Engineer: The target is a bacterial Lon N-terminal domain-containing protein.

Target sequence: MSSKRPFLSGEHSVIPLFRLGGNVFPGELLPLHIYEERYQKLLRFCLAEVPLFEEDETRDSHHFGVLLTGKNSAQWGCTVEIQAVLQRYEDGRLDILTKGIRLFELMQELPDQDFPRAHVRWGEDGGQPPKRLREVAREEFEKFLTNINVEMAVPDEAHVRAFRIGALIRLDVFERQELLNAATEKARLIKLIDFMRFRNELVLRAGPEAVKNLYSA

Starting minibinder: SAREFARRFIVYLIKEMGLFASSDHGGISELDLLSIDPERFRRAMREFVRENAPEDFKDPRDLIRALAELFFDDEEDREELAEGLERRADRAR

Structure prediction before any mutation:
Amino acid sequence: MSSKRPFLSGEHSVIPLFRLGGNVFPGELLPLHIYEERYQKLLRFCLAEVPLFEEDETRDSHHFGVLLTGKNSAQWGCTVEIQAVLQRYEDGRLDILTKGIRLFELMQELPDQDFPRAHVRWGEDGGQPPKRLREVAREEFEKFLTNINVEMAVPDEAHVRAFRIGALIRLDVFERQELLNAATEKARLIKLIDFMRFRNELVLRAGPEAVKNLYSA
Amino acid sequence: SAREFARRFIVYLIKEMGLFASSDHGGISELDLLSIDPERFRRAMREFVRENAPEDFKDPRDLIRALAELFFDDEEDREELAEGLERRADRAR
């Protein structure tokens, strides 16, 4: 049916592709300033089939893939849902707010006609990681928060999520891409533990100013 | 609507309070909001509401709850974030 959401179904889909000098995790908000003509066309396509400001928020035709630019091997990215068009400029530029939704693996970029598109394979939810792995991740995150003097509730191990913790610990774009590429929650937690241990060791040797705080009380 | 207003407020916070500068990775988490200095958050919310409130805006707590909905579908997570933001907004009513 023409009203279906084809790019969100099945194991593979064709989606609009937005290349960026950064990346986004599921659950993060990503504000974008859209200035390139091809991406203005991408946004017009995404917005033309569904009114953006409807109260029915179950529509998902407002999705496109975000992928870190400059990579030359198969890469994982994250789709975003357009949450709002916040400003339209006289020359066609846009400010929009988006939210990360679903992981995908780039299979093949397709020839541009109006805007970039790609054939992607959807990420799968892996099984729940082992409890011990979640406990270690929680312990390292708790150490990190203590080391940078941030008073924040630490989730119990049942609620540990790699992308949530990863969003908090000031990963650089390449570390973030390693989490996206990890494919399973188990693999992501293993990498995240290594990232946190590095930061916790750095703080022990050089003090908390060696790691710029994400949260200052 | 309150949801559209909340979306505009989050972008206002990002642009005006330097949240972009505090994040080199391009994404914003709920904990970025909770890390804003409470006095700056209260001032920003008051100024934004004064200059931009829609006609049907009634209660700053509606704005805060709409912000929490931007991040979470789960009601417990929404309530937790909303309570954290309400404390920062000094909702002494």
């Amino acid at each position: 049916m023409s009203s279906k959401r084809p790019f969100l179904s099945g194991e593979h889909s064709v989606i609009p592709l937005f290349r960026l000098g950064g990346n986004v995790f599921p659950g993060e908000l990503l504000p974008l300033h859209i200035y390139e003509e091809r991406y203005q066309k991408l946004l017009r396509f995404c917005l033309a089939e569904v009114p953006l400001f409807e109260e029915d928020e179950t529509r998902d035709s407002h999705h496109f893939g975000v992928l870190l630019t400059g990579k030359n091997s198969a890469q994982w990215g994250c789709t975003v849902e357009i949450q709002a068009v916040l400003q339209r400029y006289e020359d066609g530029r846009l400010d929009i707010l988006t939210k990360g939704i679903r992981l995908f693996e780039l299979m093949q970029e397709l020839p541009d006609q109006d805007f970039p598109r790609a054939h992607v394979r959807w990420g799968e939810d892996g099984g729940q990681p082992p409890k011990r792995l979640r406990e270690v991740a929680r312990e390292e995150f708790e150490k990190f928060l203590t080391n940078i003097n941030v008073e924040m509730a630490v989730p119990d191990e049942a609620h540990v999520r790699a992308f949530r913790i990863g969003a908090l610990i000031r990963l650089d774009v390449f570390e973030r891409q390693e989490l996206l590429n990890a494919a399973t929650e188990k693999a992501r937690l293993i990498k995240l533990i290594d990232f946190m241990r590095f930061r916790n060791e750095l703080v022990l040797r050089a003090g908390p100013e060696a790691v710029k705080n994400l949260y200052s009380a | 609507s309150a949801r559209e207003f909340a979306r505009r407020f989050i972008v206002y916070l990002i642009k005006e309070m330097g949240l972009f500068a505090s994040s080199d990775h391009g994404g914003i988490s709920e904990l970025d909001l909770l890390s804003i200095d409470p006095e700056r958050f209260r001032r920003a919310m008051r100024e934004f509401v004064r200059e931009n409130a829609p006609e049907d805006f009634k209660d700053p707590r509606d704005l805060i709850r709409a912000l929490a909905e931007l991040f979470f579908d789960d009601e417990e997570d929404r309530e937790e974030l909303a309570e954290g933001l309400e404390r920062r907004a000094d909702r002494a009513r």

Analyst: All structures here, and all verdicts on whether binding strengthens, weakens or holds, are computed rather than measured.

Engineer: The first candidate carries the binder mutation Ser22→Asn. This loop serine only grazes target Arg170 and Leu214. What happens?

Analyst: Predicted affinity is about the same, so the starting design remains the reference. Asn22 finds no lasting partner, which suggests that the serine's marginal contacts contribute little.

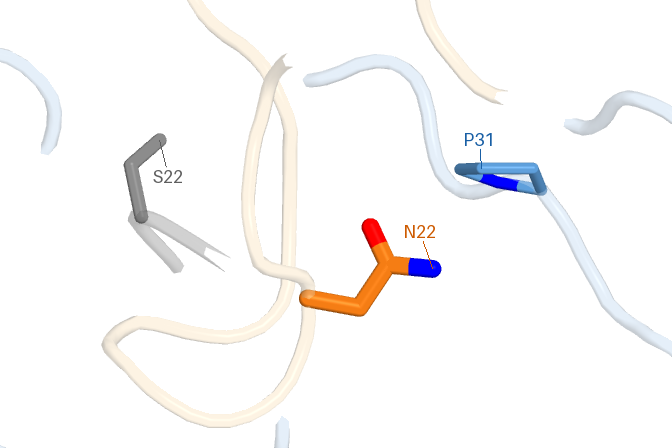
Ser22→Asn near target Pro31, with the old binder overlaid on the new pose, the old side chain gray, the new one orange and target residues blue. In every panel, a dashed line is a polar contact in that particular model; some don't hold up in repeat predictions, and the text doesn't count them.

Engineer: What about Arg8→Gln with Glu30→Tyr? Arg8, in the binder's first helix, has no stable target contact, while Glu30, in the second, forms a salt bridge with target Arg164.

Analyst: Predicted affinity is far lower, and both are dropped. The binder cannot be placed reliably on the target. Losing the negative charge opposite Arg164 is a plausible cause, though the two mutations cannot be separated.

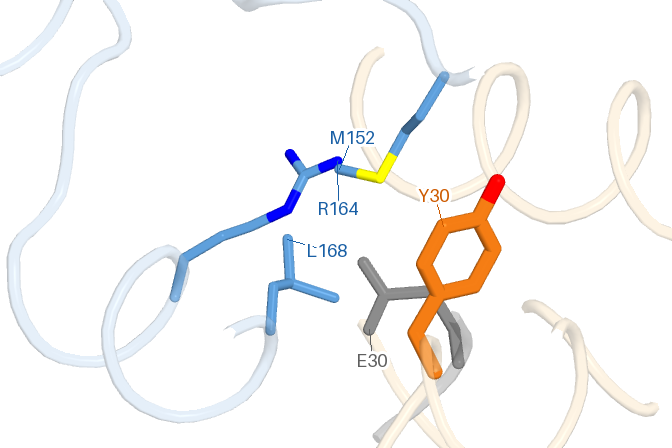
Glu30→Tyr with target Met152, Arg164 and Leu168.

Engineer: Binder Ile10, in the first helix, rests against target Leu97. How does Ile10→Phe fare?

Analyst: It leaves predicted affinity essentially unchanged and is not kept. The ring reaches target Leu29 as well as Leu97, and the pose shifts. Binder Gly27 gains a backbone hydrogen bond with target Asn23, while binder Arg7 loses its bond to the backbone of target Gln83, so gains and losses may cancel.

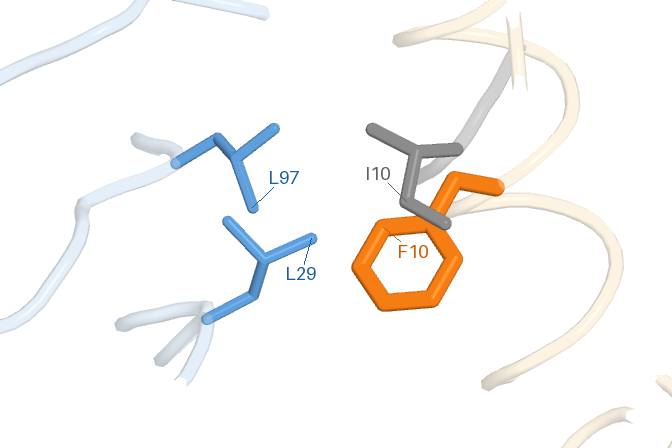
Ile10→Phe with target Leu29 and Leu97.

Engineer: Next is Glu30→Asp with Leu31→Ala, both in the second helix. Glu30 pairs with target Arg164, and Leu31 lies against target Met152, Leu168 and Tyr215.

Analyst: Predicted affinity is higher, and this candidate becomes the reference. Asp30 keeps the salt bridge, Ala31 retains only the Leu168 contact, and binder Gly27 gains a backbone hydrogen bond with target Asn23. Smaller side chains may let the neighbouring loop settle against the target, but neither mutation can take the credit alone.

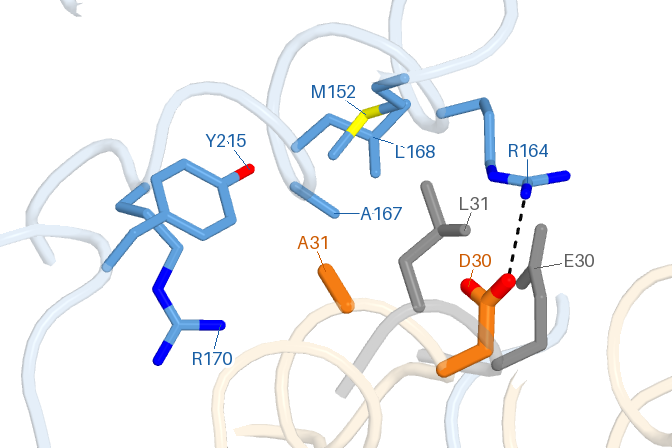
Glu30→Asp and Leu31→Ala with target Met152, Arg164, Leu168 and Tyr215.

Engineer: And Asp24→Gln, at a loop position with no consistent target contact?

Analyst: There is no appreciable change in predicted affinity, so the reference stands. Gln24 does not engage the target either, which probably explains the tolerance. Elsewhere, binder Ile10 picks up target Leu29 without evident benefit.

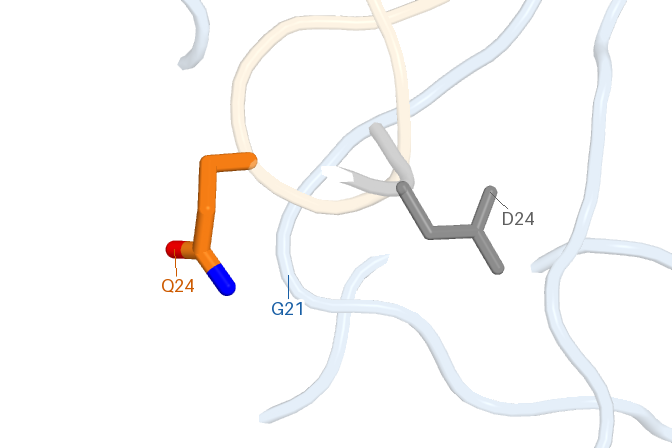
Asp24→Gln near target Gly21, with the old binder overlaid on the new pose.

Engineer: In the same loop, Ile28 shares a backbone hydrogen bond with target Leu29 and leans on target Pro31. What does Ile28→Ala do?

Analyst: It gives a far lower predicted affinity, and Ile28 stays. No trustworthy pose emerges. Alanine can make the same backbone bond in principle, so the likely loss is the branched hydrophobic side chain, which may hold the loop against the target's strand.

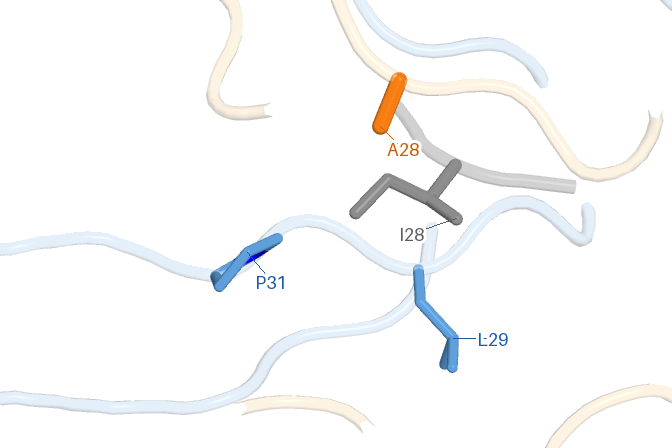
Ile28→Ala overlaid on the reference pose, with target Leu29 and Pro31.

Engineer: How about Phe71→Gly? In the fourth helix, Phe71 sits against target Leu29, and its backbone hydrogen-bonds to target Lys99.

Analyst: Predicted affinity is much lower, so the mutation is discarded. The modelled placement is too uncertain to read contacts from. Glycine removes the ring's hydrophobic surface and tends to destabilize helices, and either effect could contribute.

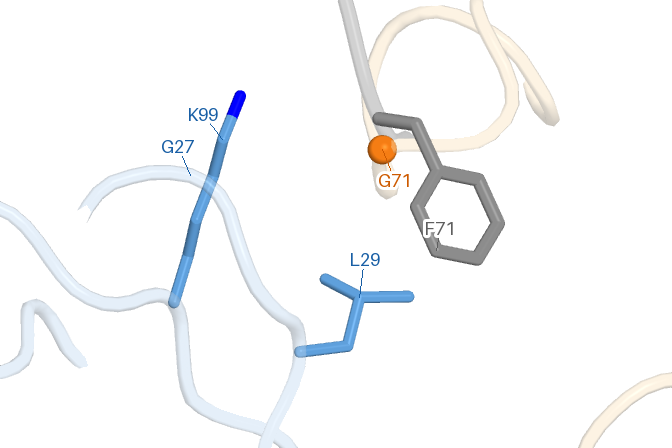
Phe71→Gly overlaid on the reference pose, with target Gly27, Leu29 and Lys99.

Engineer: Binder Gly84, in the fifth helix, makes no regular contact with the target. What comes of Gly84→Asp?

Analyst: Predicted affinity comes out higher, and Asp84 joins Asp30 and Ala31 in the reference. It lies against target Met152 and hydrogen-bonds to the backbone of target Ala153. Binder Glu76 also gains a hydrogen bond to target His159, binder Asp77 a salt bridge with target Arg164, and binder Ile28 packing against target Leu29. Replacing glycine may steady the helix while giving it a side chain that reaches the target.

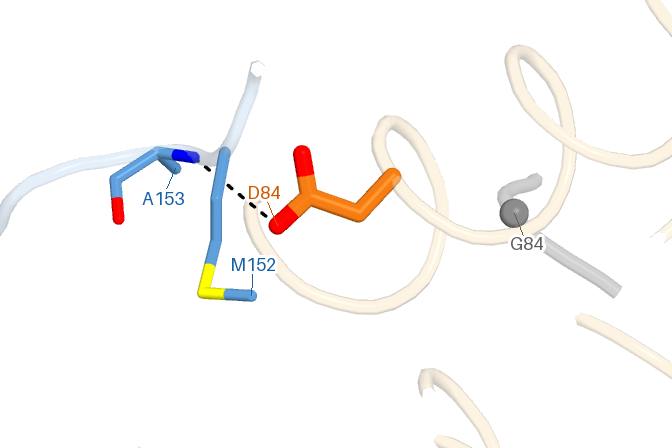
Gly84→Asp with target Met152 and Ala153.

Engineer: Take Arg7→Tyr with Ile14→Ala, in the first helix. Arg7 touches target Leu97, and Ile14 touches target Pro31.

Analyst: The pair has lower predicted affinity and is not retained. Tyr7 hydrogen-bonds to target Gln83 and contacts target Ala84 and Leu97, but Ala14 no longer reaches Pro31. More distant contacts with target Ala153, Arg176 and Tyr215 also disappear. Lost hydrophobic packing may outweigh what tyrosine adds, although neither mutation is isolated.

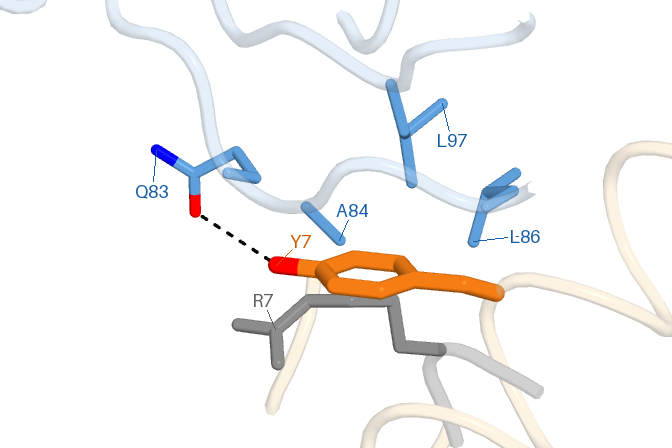
Arg7→Tyr with target Gln83, Ala84, Leu86 and Leu97.

Engineer: In the current reference, binder Phe71 still rests on target Leu29. What about Phe71→Lys?

Analyst: With lysine, predicted affinity is far lower, so phenylalanine remains. Lys71 touches Leu29 and hydrogen-bonds to the backbone of target Gly27, but the binder shifts. Among other changes, its Phe20 meets target Pro31 and Leu32, while its Ser35 leaves target Tyr215. Together with the glycine result, this suggests that the position needs hydrophobic bulk that a flexible, charged side chain cannot supply.

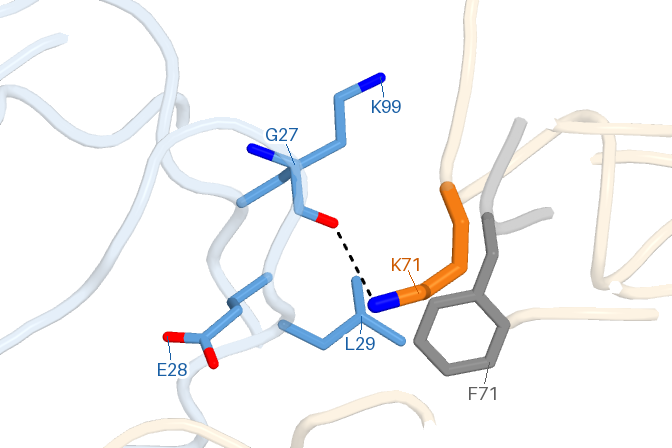
Phe71→Lys with target Gly27, Glu28, Leu29 and Lys99.

Engineer: Binder His25, in a loop, has a backbone hydrogen bond with target Asn23 and lies against target Arg176. How does His25→Asn compare?

Analyst: Predicted affinity holds roughly level, and the reference is unchanged. Asn25 merely brushes Asn23, so the histidine's contacts appear dispensable.

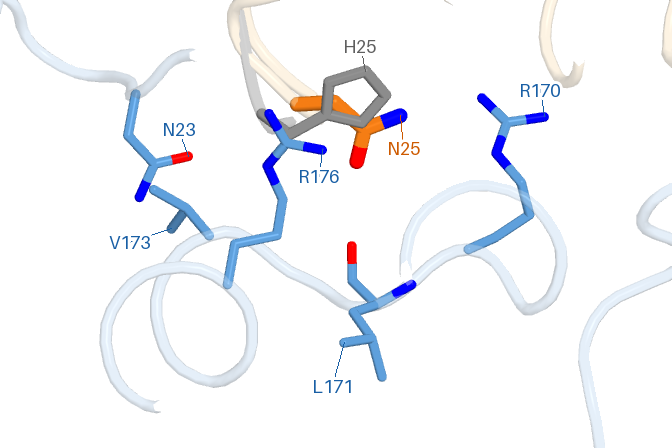
His25→Asn with target Asn23, Arg170, Val173 and Arg176.

Engineer: And Asp74→Trp? That loop aspartate makes only glancing contact with target His159.

Analyst: The result is a much lower predicted affinity, and Asp74 is kept. Trp74 lies against target Arg161. Binder Phe20 gains packing, but binder His25 loses target Asn23 and Arg176, binder Ile28 loses its packing against target Leu29, and binder Arg3 approaches the like-charged target Lys99. The bulky ring may disturb the wider fit, and removing an acid near a basic patch may add to the cost.

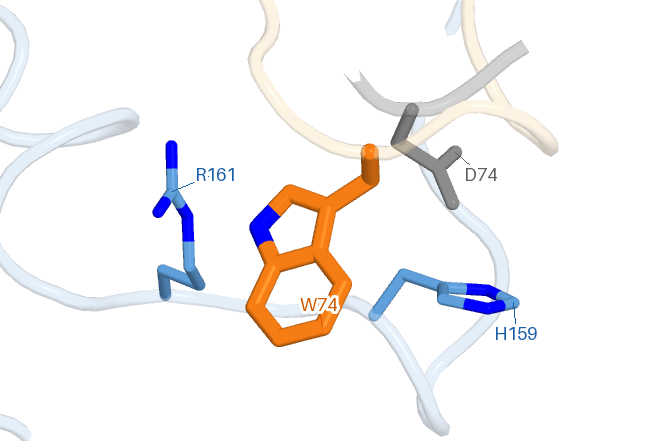
Asp74→Trp with target His159 and Arg161.

Engineer: Asp30→Glu restores the starting residue. The aspartate currently forms a salt bridge with target Arg164. What follows?

Analyst: Predicted affinity is higher, making this the reference, with Ala31 and Asp84 retained. Glu30 keeps the salt bridge and also packs against target Arg164 and Leu168, probably thanks to its extra methylene. New hydrogen bonds link binder Arg7, Gly27 and Ser35 to target Gln83, Glu28 and Leu214, respectively. This hints that Ala31 drove the earlier paired gain, though Asp84 has since changed the context.

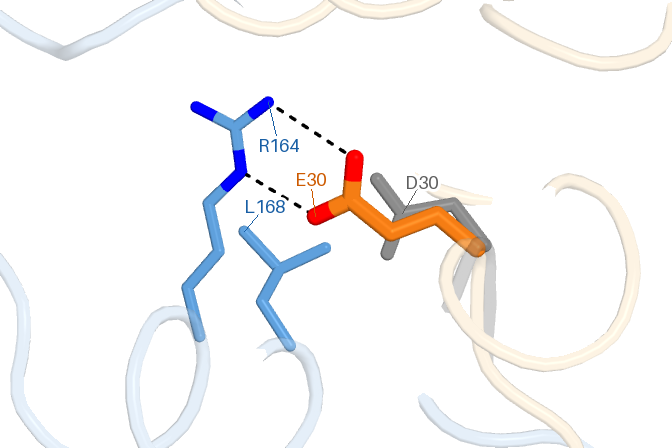
Asp30→Glu with target Arg164 and Leu168.

Engineer: Consider His25→Arg with Glu76→Tyr. His25 now touches target Val173, and its backbone hydrogen-bonds to target Arg176. Glu76, in the fifth helix, contacts and hydrogen-bonds to target His159.

Analyst: Predicted affinity is comparable, and neither is adopted. Arg25 keeps the backbone bond but sits near the positive target Arg170. Tyr76 spreads over target Pro155, Asp156 and His159, hydrogen-bonding to the Asp156 backbone. The effects might offset each other, or both might be small.

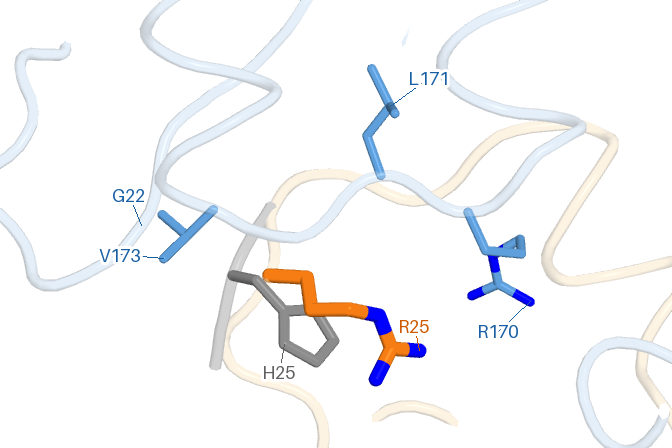
His25→Arg with target Gly22, Arg170, Leu171 and Val173.

Engineer: What of Glu69→Ala, in the fourth helix, where the glutamate has no persistent target partner?

Analyst: Predicted affinity hardly moves, and the reference keeps Glu69. Ala69 has no partner either, consistent with a position outside the interface. Binder Gly27 loses its hydrogen bond to target Glu28 at no apparent cost.

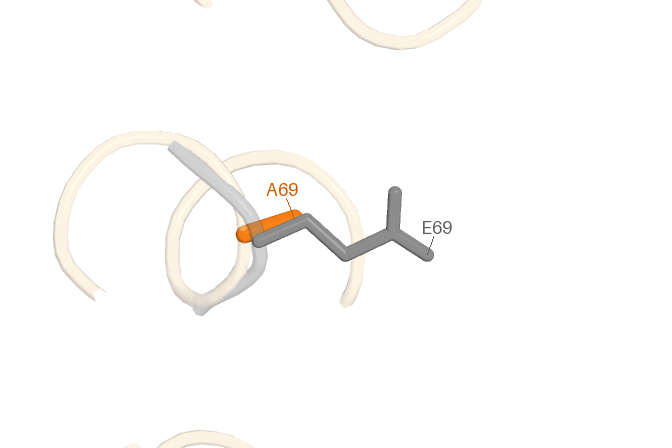
Glu69→Ala, with no target residue near enough to draw.

Engineer: How about Gly26→Asn with Glu30→Asn? Gly26, in the loop, skims target Asn23, Leu30 and Arg176. Glu30 has its salt bridge to target Arg164 and packs against that residue and target Leu168.

Analyst: This candidate's predicted affinity is far lower, and it is set aside. It has no dependable pose. Both candidates lacking an acid at binder position 30 fare badly, which points to the salt bridge. Each carries a second mutation, however, and here asparagine could also crowd the loop where glycine fits.

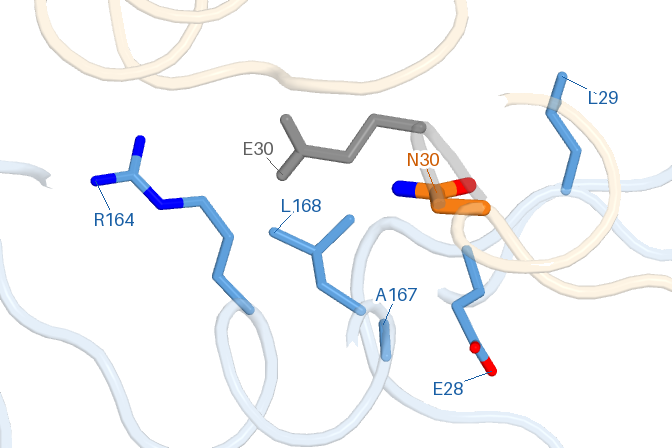
Glu30→Asn with target Glu28, Leu29, Arg164, Ala167 and Leu168.

Engineer: And His25→Arg alone, replacing the histidine that touches target Val173 and bonds through its backbone to target Arg176?

Analyst: Predicted affinity stays about level, so histidine remains. Arg25 touches Val173 and makes a backbone hydrogen bond with target Asn23, while sitting near the like charge of target Arg170. Since arginine alone changes little, Tyr76 in the earlier pair is probably close to neutral too.

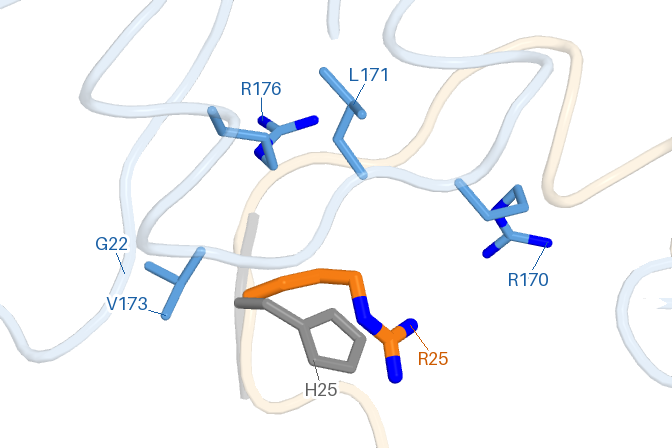
His25→Arg with target Arg170, Val173 and Arg176.

Engineer: Which design is best overall?

Analyst: It is the reference carrying Leu31→Ala and Gly84→Asp, with Glu30 restored. Its predicted affinity is far higher than the starting design's, and its interface is modelled with confidence.

Final sequence: SAREFARRFIVYLIKEMGLFASSDHGGISEADLLSIDPERFRRAMREFVRENAPEDFKDPRDLIRALAELFFDDEEDREELAEDLERRADRAR

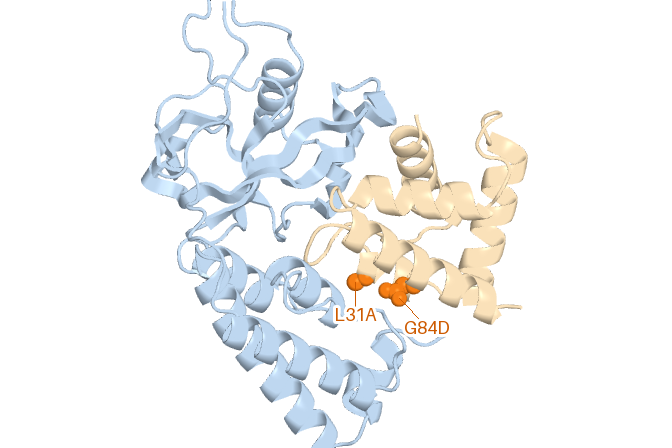
The final complex, with the target pale blue, the binder pale orange and side chains that differ from the start as orange spheres.

Engineer: What does this target want from a binder?

Analyst: The predictions favor hydrophobic cover over target Leu29 and Pro31, supplied by the binder's branched Ile28 and aromatic Phe71, probably helped by Ile14. They also favor acids around target Arg164, where binder Glu30, Asp77 and Glu80 form salt bridges, with glutamate preferred to aspartate at position 30. A small Ala31 on the binder appears to suit target Leu168, and binder Asp84 extends the interface to target Met152 and Ala153.

Binder positions 10, 22, 24, 25, 69 and probably 76 tolerate the substitutions tried, without gain. The predictions argue against shrinking Ile28, replacing Phe71 with glycine or lysine, putting tryptophan at position 74 and, less certainly, removing the charge at position 30.